Antibody substitutions against a DUF5666 domain-containing protein

The target is a DUF5666 domain-containing protein from unclassified Acidobacteriota.

Target sequence (residues carry no prefix): MRGQLLALAMAVIGATTAAQAHHSFAAFYHESQSTSIEGQVVEFQFRAPHAMLLVSARTPEGRMETYAAEWANPRRLGNQGINKDTLKPGDTVVVTGSPGRTASEYKIHLKGIRRASDGWSWGGGRR

Starting antibody Fv (heavy chain H: and light chain L:, each numbered sequentially): VH: EVQLVESGAEVKKPGSSVKVSCKASGDNFRQSTISWVRQAPGQGLEWMGGIIVEFDITNYAQKFQGRVTITADESTSTAYMELSSLRSEDTAVYYCARAKLVTLAGGFLAYVMDVWGQGTTVTVSS VL: QSALTQPASVSGSLGQSVTISCTGSSSDIGRYGYVSWYQQHPGKAPNLMIYDTKRASGVSNRFSGSKSGNTASLTISGLQAEDEADYYCSSSSNNPPFVFGGGTKLTVL

Computed backbone of the complex, before any changes:
Amino acid sequence: MRGQLLALAMAVIGATTAAQAHHSFAAFYHESQSTSIEGQVVEFQFRAPHAMLLVSARTPEGRMETYAAEWANPRRLGNQGINKDTLKPGDTVVVTGSPGRTASEYKIHLKGIRRASDGWSWGGGRR
Amino acid sequence: EVQLVESGAEVKKPGSSVKVSCKASGDNFRQSTISWVRQAPGQGLEWMGGIIVEFDITNYAQKFQGRVTITADESTSTAYMELSSLRSEDTAVYYCARAKLVTLAGGFLAYVMDVWGQGTTVTVSS
Amino acid sequence: QSALTQPASVSGSLGQSVTISCTGSSSDIGRYGYVSWYQQHPGKAPNLMIYDTKRASGVSNRFSGSKSGNTASLTISGLQAEDEADYYCSSSSNNPPFVFGGGTKLTVL
Repeated sequence: MRGQLLALAMAVIGATTAAQAHHSFAAFYHESQSTSIEGQVVEFQFRAPHAMLLVSARTPEGRMETYAAEWANPRRLGNQGINKDTLKPGDTVVVTGSPGRTASEYKIHLKGIRRASDGWSWGGGRR
Repeated sequence: EVQLVESGAEVKKPGSSVKVSCKASGDNFRQSTISWVRQAPGQGLEWMGGIIVEFDITNYAQKFQGRVTITADESTSTAYMELSSLRSEDTAVYYCARAKLVTLAGGFLAYVMDVWGQGTTVTVSS
Repeated sequence: QSALTQPASVSGSLGQSVTISCTGSSSDIGRYGYVSWYQQHPGKAPNLMIYDTKRASGVSNRFSGSKSGNTASLTISGLQAEDEADYYCSSSSNNPPFVFGGGTKLTVL
């Protein structure tokens, strides 16, 4: 009974989780807060449902950790001129966004980014 | 070389609102973070909130959440702080400051307030 | 939330050294946070002096910053009359809220 309920919930959650990702950032992030990290891109995952940017950066404690910066839908980003090659491993970036509710998971809801090499940026009222 | 010039002194009645402006001269207002700090007579400095202009990201001190609104206008290089539902305790000098993100020893990031406006005196009285 | 504690006042004689302390939590000073130091003369805006252990541009080498545990210190050597001012420590964090210490009035005797 418990396993069947979990299987049904997983199937329903899978479909609704994809839809809810656009509407429920507040469930996973402290949306009223912001923080910044500076580090090097490890990987840029430009795919649905949200693009993810992995950044190697120092924690407040001084340790190097890989942060997962959850961005936006790739179609929306593509309409703004962003593609899979916009950010490459080794690029130095400053990422600003809302921290995850579980600090030990090193997550950020990306709301702004600047690439150090040329000053390219995204965020705010950009069109 | 950046300078911050604030709007003039204001006298306000309890229950009203005040909006203080902070005009930046010099370069790169878009890349600035503008912080607001107040100082009541004979008291210390109190951070109210700030705005990362480039990304339109605001943060507010919990004490002022719901009463303060911070905005920026890139076309005029001006930041604004509006404080509503004024009380006599809001009588203070209101400073804007440019907060700059710096890398400290060990690779930590921190904001420092390296350029300050001259301050705007707001007096709340009946 | 986080509070930074400073002595209300300190004094020193011309030419001597004085140290102003700033004590906070480990998240404000120790393991995670750093402090900045601001000087404020009467009727003037604050001026950045020290961030962490570095002097701001144009600041005399008579000013130095240090920290140990949850206490940061501002040391002013060779005291001069113009050093008489209020001094504030502030949390130097990339994560709000930002806080100021209560301030320390330095009197030069």

Every effect described here rests on how a structure prediction model scores the interface, so structures and outcomes alike are computed, not measured.

Problem 1. How does L:Y32→E, in CDR-L1, affect the starting design?

Solution. The design ranks lower. The tyrosine ring rests against target P60, whereas the glutamate variant cannot be placed reliably on the target. Aromatic rings suit proline, so losing that pairing may be the cost in this background.

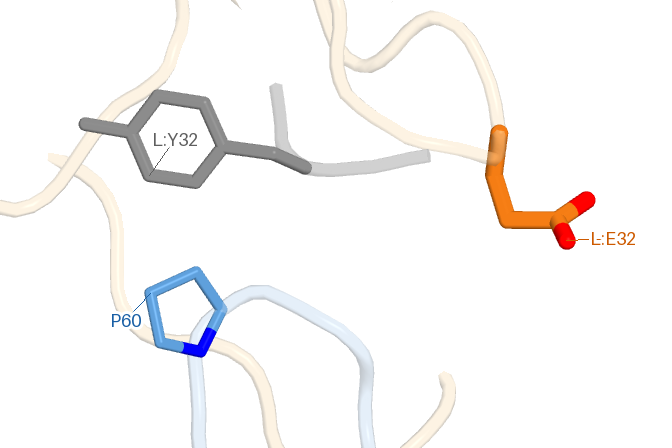
L:Y32→E near target P60, overlaid on the earlier pose, with the old side chain in gray, the new one in orange and target residues in blue. Each close-up shows one of several predicted models, with close polar atoms joined by dashes; some don't hold up in repeat predictions, and the text doesn't count them.

Problem 2. What follows from H:I57→N in CDR-H2?

Solution. This substitution is expected to hurt. Isoleucine lies against target T96 and K111, and with asparagine the binding pose is uncertain. A polar amide is probably a poorer partner for the threonine methyl group and the hydrocarbon stem of the lysine.

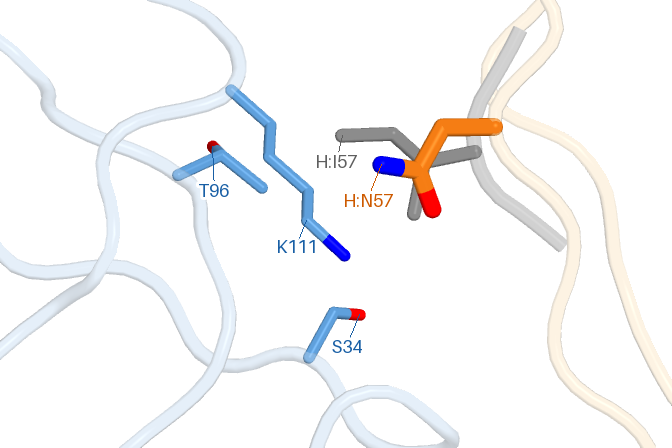
H:I57→N on the earlier pose, with target S34, T96 and K111.

Problem 3. How does H:F55→M, also in CDR-H2, compare with the start?

Solution. It scores below the start. H:F55 nestles among target T96, G112, I113, W122 and G123, and its backbone hydrogen-bonds to that of G124. The variant has no dependable pose. Methionine is still hydrophobic, but its flexible chain may cover this patch less well than a flat ring.

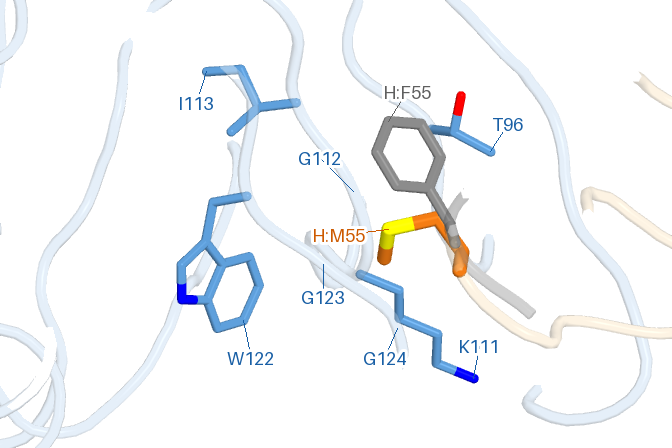
H:F55→M on the earlier pose, with target T96, G112, I113, W122 and their neighbors.

Problem 4. What does H:L101→F do in CDR-H3?

Solution. It is disfavored by the calculation. Leucine only grazes target S36 and V94, and with phenylalanine the model is unsure where the antibody sits. Light contact need not mean that there is room for a rigid ring.

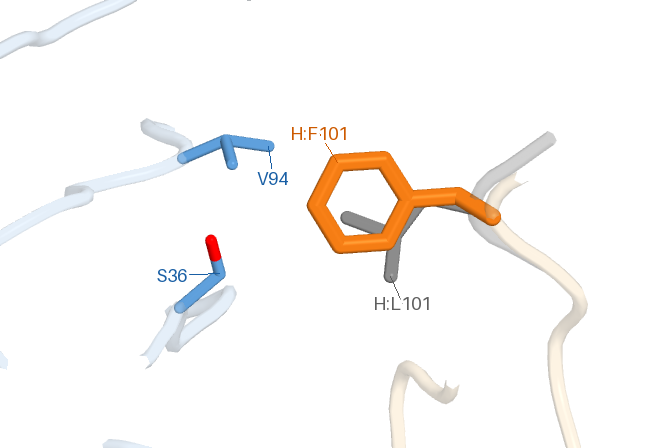
H:L101→F beside target S36 and V94.

Problem 5. How does H:L101→K fare at the same position?

Solution. The design is expected to be a weaker binder than the start, and its pose is unresolved. Lysine would bring a charge near the nonpolar target V94. Together with the phenylalanine result, this suggests that both the shape and the nonpolar character of leucine matter.

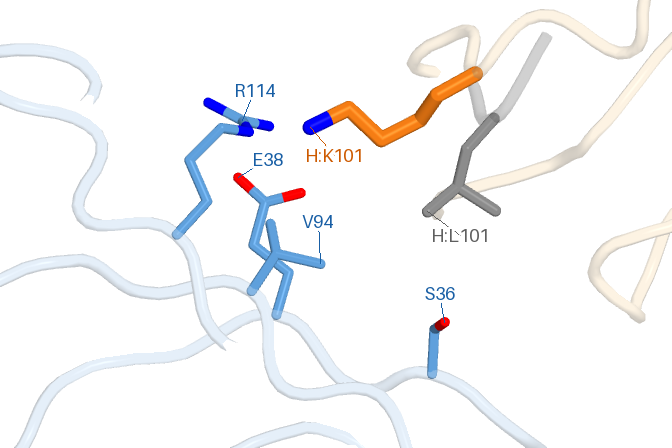
H:L101→K on the earlier pose, with target S36, E38, V94 and R114.

Problem 6. What is the effect of H:F55→Q in CDR-H2?

Solution. It ranks lower than the start. The ring that covers the patch around target I113 and W122 gives way to a polar amide, and no reliable pose emerges. Since methionine also falls short, the likely requirement is an aromatic face.

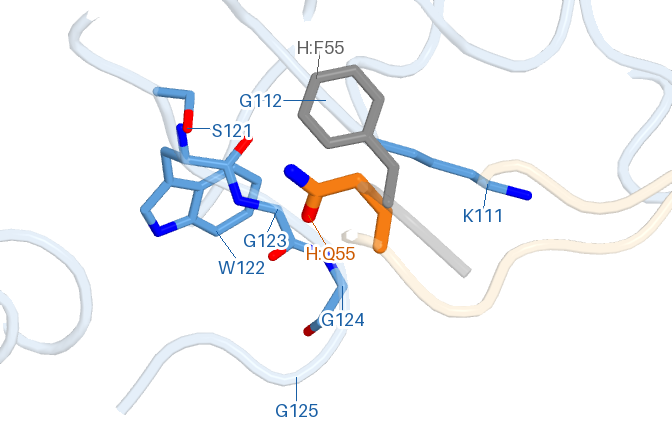
H:F55→Q on the earlier pose, with target K111, G112 and S121 through G125.

Problem 7. Where does a design with H:L109→V in CDR-H3 rank?

Solution. It ranks higher and becomes the best design so far. Leucine lies along target S36, I37 and E38, while the shorter valine only brushes S36 and E38. Meanwhile, neighboring H:F108 gains contact with target T59. The smaller side chain may let the loop settle more comfortably, despite touching less of the target itself.

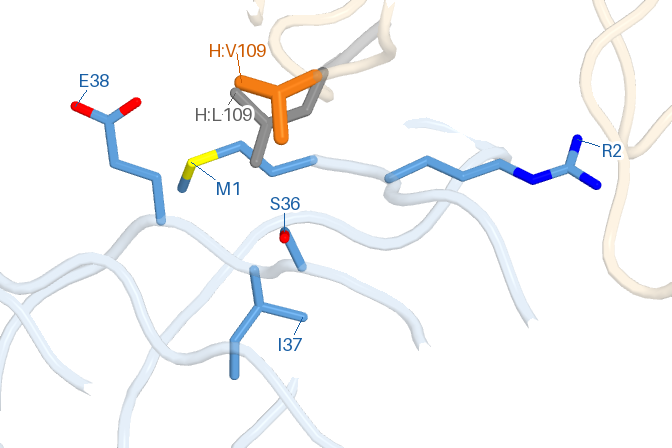
H:L109→V with target S36, I37 and E38, along with M1 and R2.

Problem 8. With H:V109 carried forward, what does L:N94→D in CDR-L3 do?

Solution. The design scores far below the best design so far. L:N94 hydrogen-bonds to the backbone of target S36 in the starting complex, but has no consistent contact once H:V109 is present. The aspartate variant cannot be placed with confidence, so the contacts do not explain the drop. The added charge or the loss of a hydrogen-bond donor could contribute.

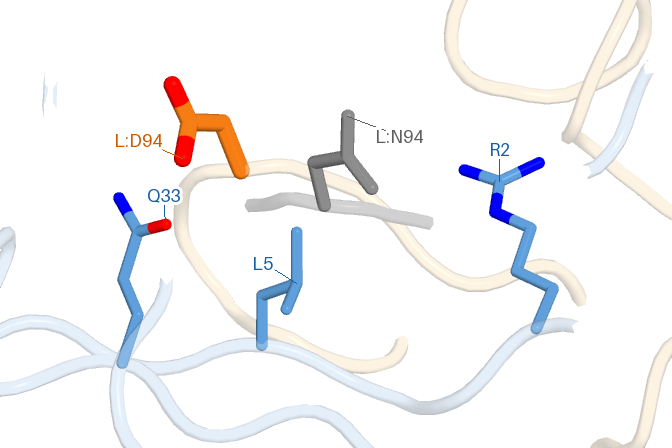
L:N94→D on the earlier pose, with target R2, L5 and Q33.

Problem 9. What happens when H:D56→A in CDR-H2 is paired with H:F108→L in CDR-H3?

Solution. The pair is strongly disfavored by the calculation and leaves the pose in doubt. Beforehand, H:D56 has no regular partner on the target, while H:F108 leans on target T59 and P60. Losing the ring is a plausible cause, but the aspartate could also support its own loop, and the effects cannot be separated.

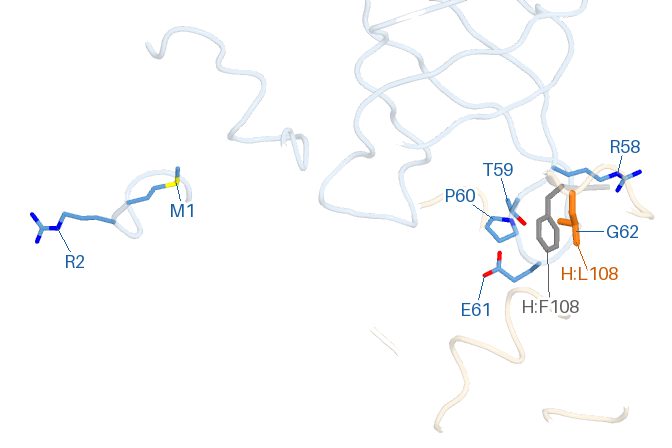
H:F108→L with the target stretch from R58 to G62.

Problem 10. How does L:Y32→E in CDR-L1 fare in the design that carries H:V109?

Solution. It ranks far higher, giving a new best design so far. In this background the tyrosine contacts target E61, and the glutamate that replaces it sits against P60. Elsewhere, H:Q31 and H:E54 gain packing against target R114, and H:E54 also against S121, which suggests an adjustment across the whole interface. The same substitution ranks lower with H:L109, so its effect depends on the rest of the antibody.

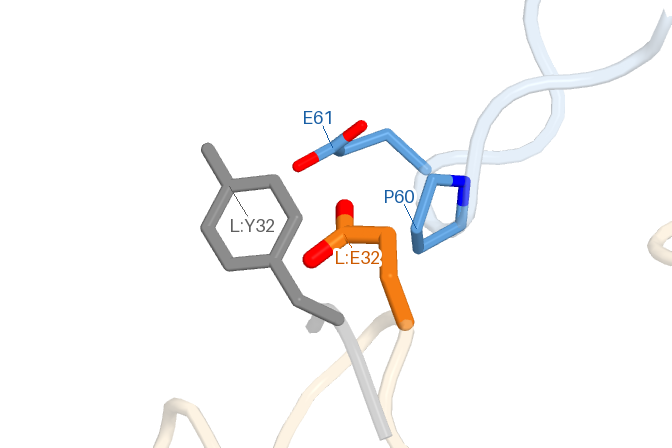
L:Y32→E with target P60 and E61, the previous binder overlaid on the new pose.

Problem 11. Building on H:V109 and L:E32, what comes of H:N59→S in CDR-H2 together with H:L101→Y in CDR-H3?

Solution. The design is expected to be a much weaker binder. H:N59 just reaches target S34, H:L101 skims S36 and V94, and the variant has no trustworthy pose. The result agrees with the earlier penalty for a ring at H:101, although the serine may share responsibility.

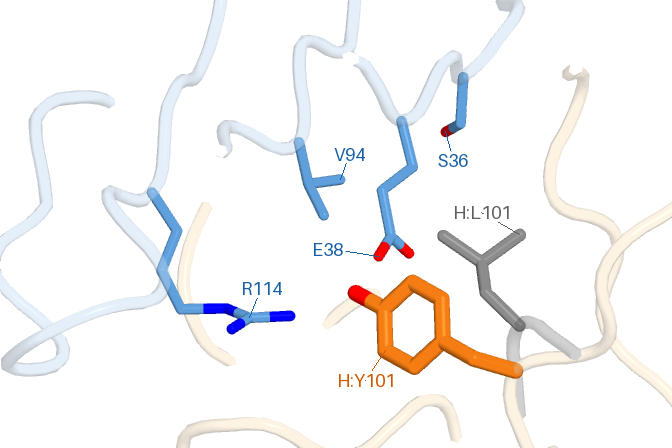
H:L101→Y on the earlier pose, with target S36, E38, V94 and R114.

Problem 12. How does the combination of H:Q31→E in CDR-H1 and L:E32→N in CDR-L1 score?

Solution. It scores far below the best design so far. The packing of H:Q31 against target R114 fades to a slight touch with glutamate, despite the opposite charges. At L:32, packing against target P60 gives way to glancing contact with P60 and E61, and L:Y34 loses its hydrogen bond to the P60 backbone. Both regions appear to loosen, and neither substitution can be singled out.

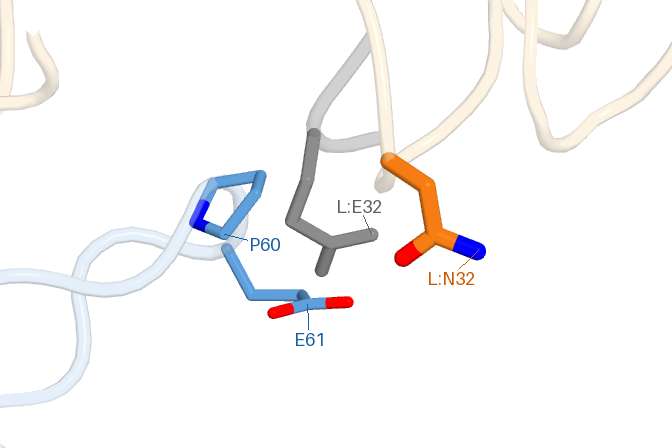
L:E32→N with target P60 and E61, the previous binder overlaid on the new pose.

Problem 13. What is expected of H:D56→Q in CDR-H2 combined with H:L101→F in CDR-H3?

Solution. The pair is expected to hurt greatly. The original contacts are marginal, H:D56 with target G124 and H:L101 with S36 and V94, and the new ones cannot be modelled reliably. H:L101→F ranks lower on its own in the starting design, so it probably contributes, while the part played by the glutamine is unknown.

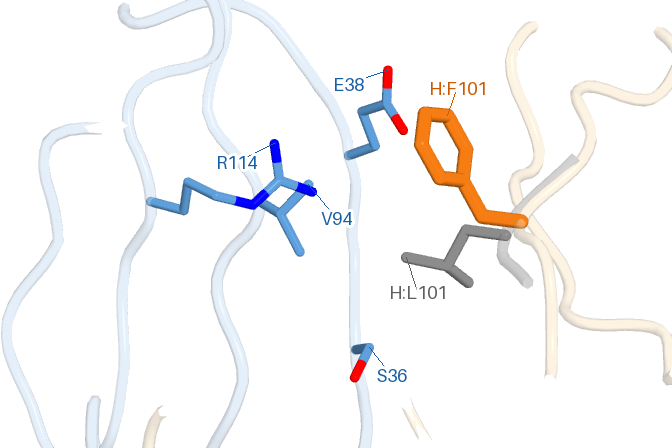
H:L101→F on the earlier pose, with target S36, E38, V94 and R114.

Problem 14. What results from H:G106→T in CDR-H3 together with L:N95→T in CDR-L3?

Solution. The pair is favored by the calculation, and both are carried forward. H:G106 makes a backbone hydrogen bond to target R58, whereas threonine lightly touches R58, P60 and G62. At L:95, packing against target T35 becomes a hydrogen bond, while L:N94 gives up its own bond to T35. The short hydroxyl side chain may suit that polar strand, but either substitution could account for the gain.

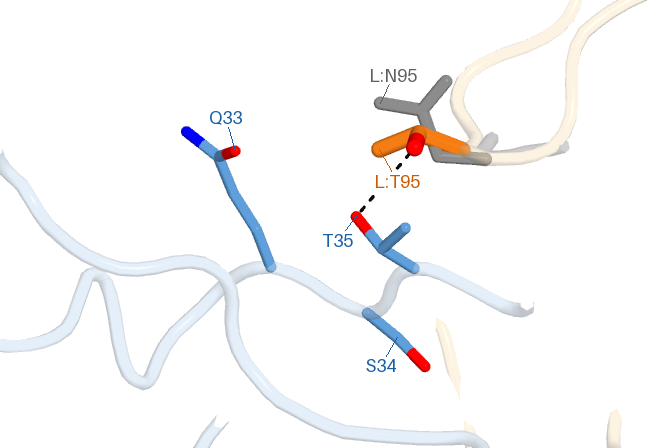
L:N95→T with target Q33, S34 and T35.

Problem 15. How does this design respond to H:Q31→R in CDR-H1 plus L:E32→S in CDR-L1?

Solution. It ranks lower. Arginine keeps the glutamine's contact with target R114 but brings two positive charges together. L:E32 lies against target E61, and serine removes that like-charge pairing but retains only a faint contact with P60. Repulsion at the first site or lost packing at the second could be responsible.

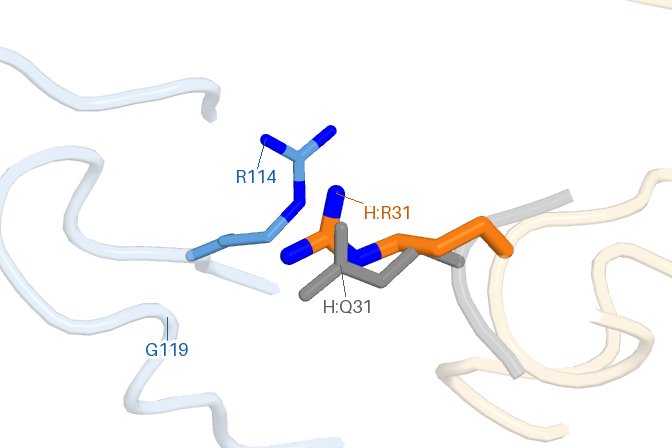
H:Q31→R with target R114 and G119.

Problem 16. What does L:E32→Y alone, restoring the starting CDR-L1 residue, do to the best design so far?

Solution. The result is expected to be a much weaker binder, so glutamate stays. Tyrosine rests on target P60 and removes the close approach of negative charges at E61, while L:N94 gains a hydrogen bond to T35 and contact with S36. However, H:E54 loses its packing against target R114, as does H:L101 against V94. The local chemistry does not explain the outcome, and these distant losses may matter more.

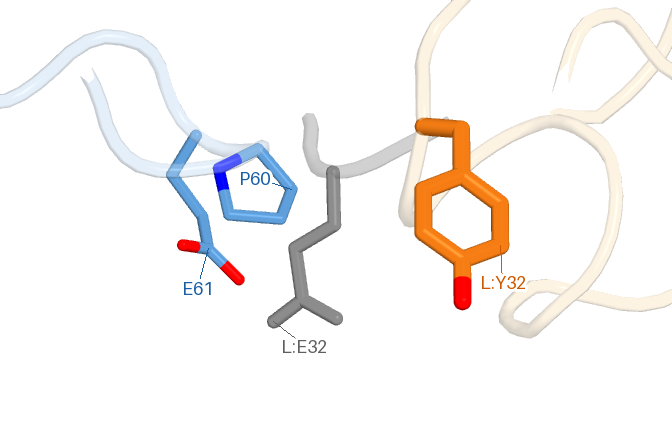
L:E32→Y with target P60 and E61.

The best design overall is that of Problem 14, which carries H:G106→T, H:L109→V, L:Y32→E and L:N95→T. It ranks far higher than the start, and its interface is predicted with confidence.

Final sequence: VH: EVQLVESGAEVKKPGSSVKVSCKASGDNFRQSTISWVRQAPGQGLEWMGGIIVEFDITNYAQKFQGRVTITADESTSTAYMELSSLRSEDTAVYYCARAKLVTLATGFVAYVMDVWGQGTTVTVSS VL: QSALTQPASVSGSLGQSVTISCTGSSSDIGREGYVSWYQQHPGKAPNLMIYDTKRASGVSNRFSGSKSGNTASLTISGLQAEDEADYYCSSSSNTPPFVFGGGTKLTVL

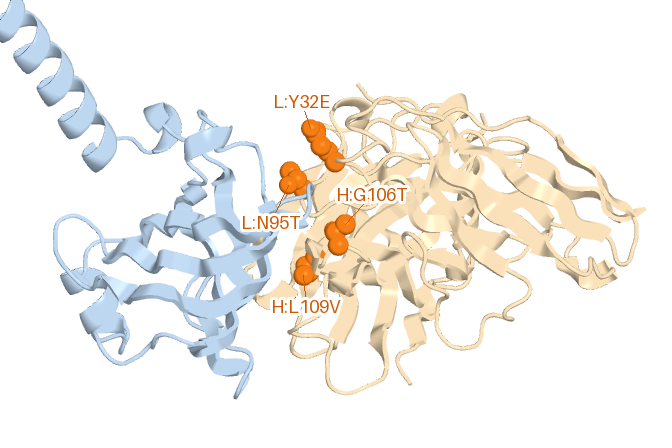
The whole final complex, with the target in pale blue, the antibody in pale orange and the side chains that differ from the start as orange spheres.

Against this target, the predictions favor a nonpolar CDR-H2 surface bordered by polar contacts. The aromatic H:F55 covers target T96, G112, I113 and W122 and pairs its backbone with G124, while H:I52 and H:I57 add branched side chains around T96. Nearby, H:E54 forms a salt bridge with target R114, the neutral H:Q31 lies against that arginine, and H:R30 hydrogen-bonds to S121.

In CDR-H3, they favor modest aliphatic side chains facing the target's strands, H:L101 at S36 and V94 and H:V109 at E38. Rings from H:F108 and L:Y34 meet target P60. Polar groups serve target T35 and S36, with hydrogen bonds from L:T95 to the former and from L:N94 and H:Y111 to the latter. Glutamate at L:32 is preferred only in designs carrying H:V109, and the threonines at H:106 and L:95 are supported only as a pair.

The predictions argue against flexible replacements for the H:F55 ring, an amide at H:57, a ring or a positive charge at H:101, and aspartate at L:94. Charged residues at H:31 and replacements for H:D56, H:N59 or H:F108 also appear in lower-ranking designs, though always alongside another substitution.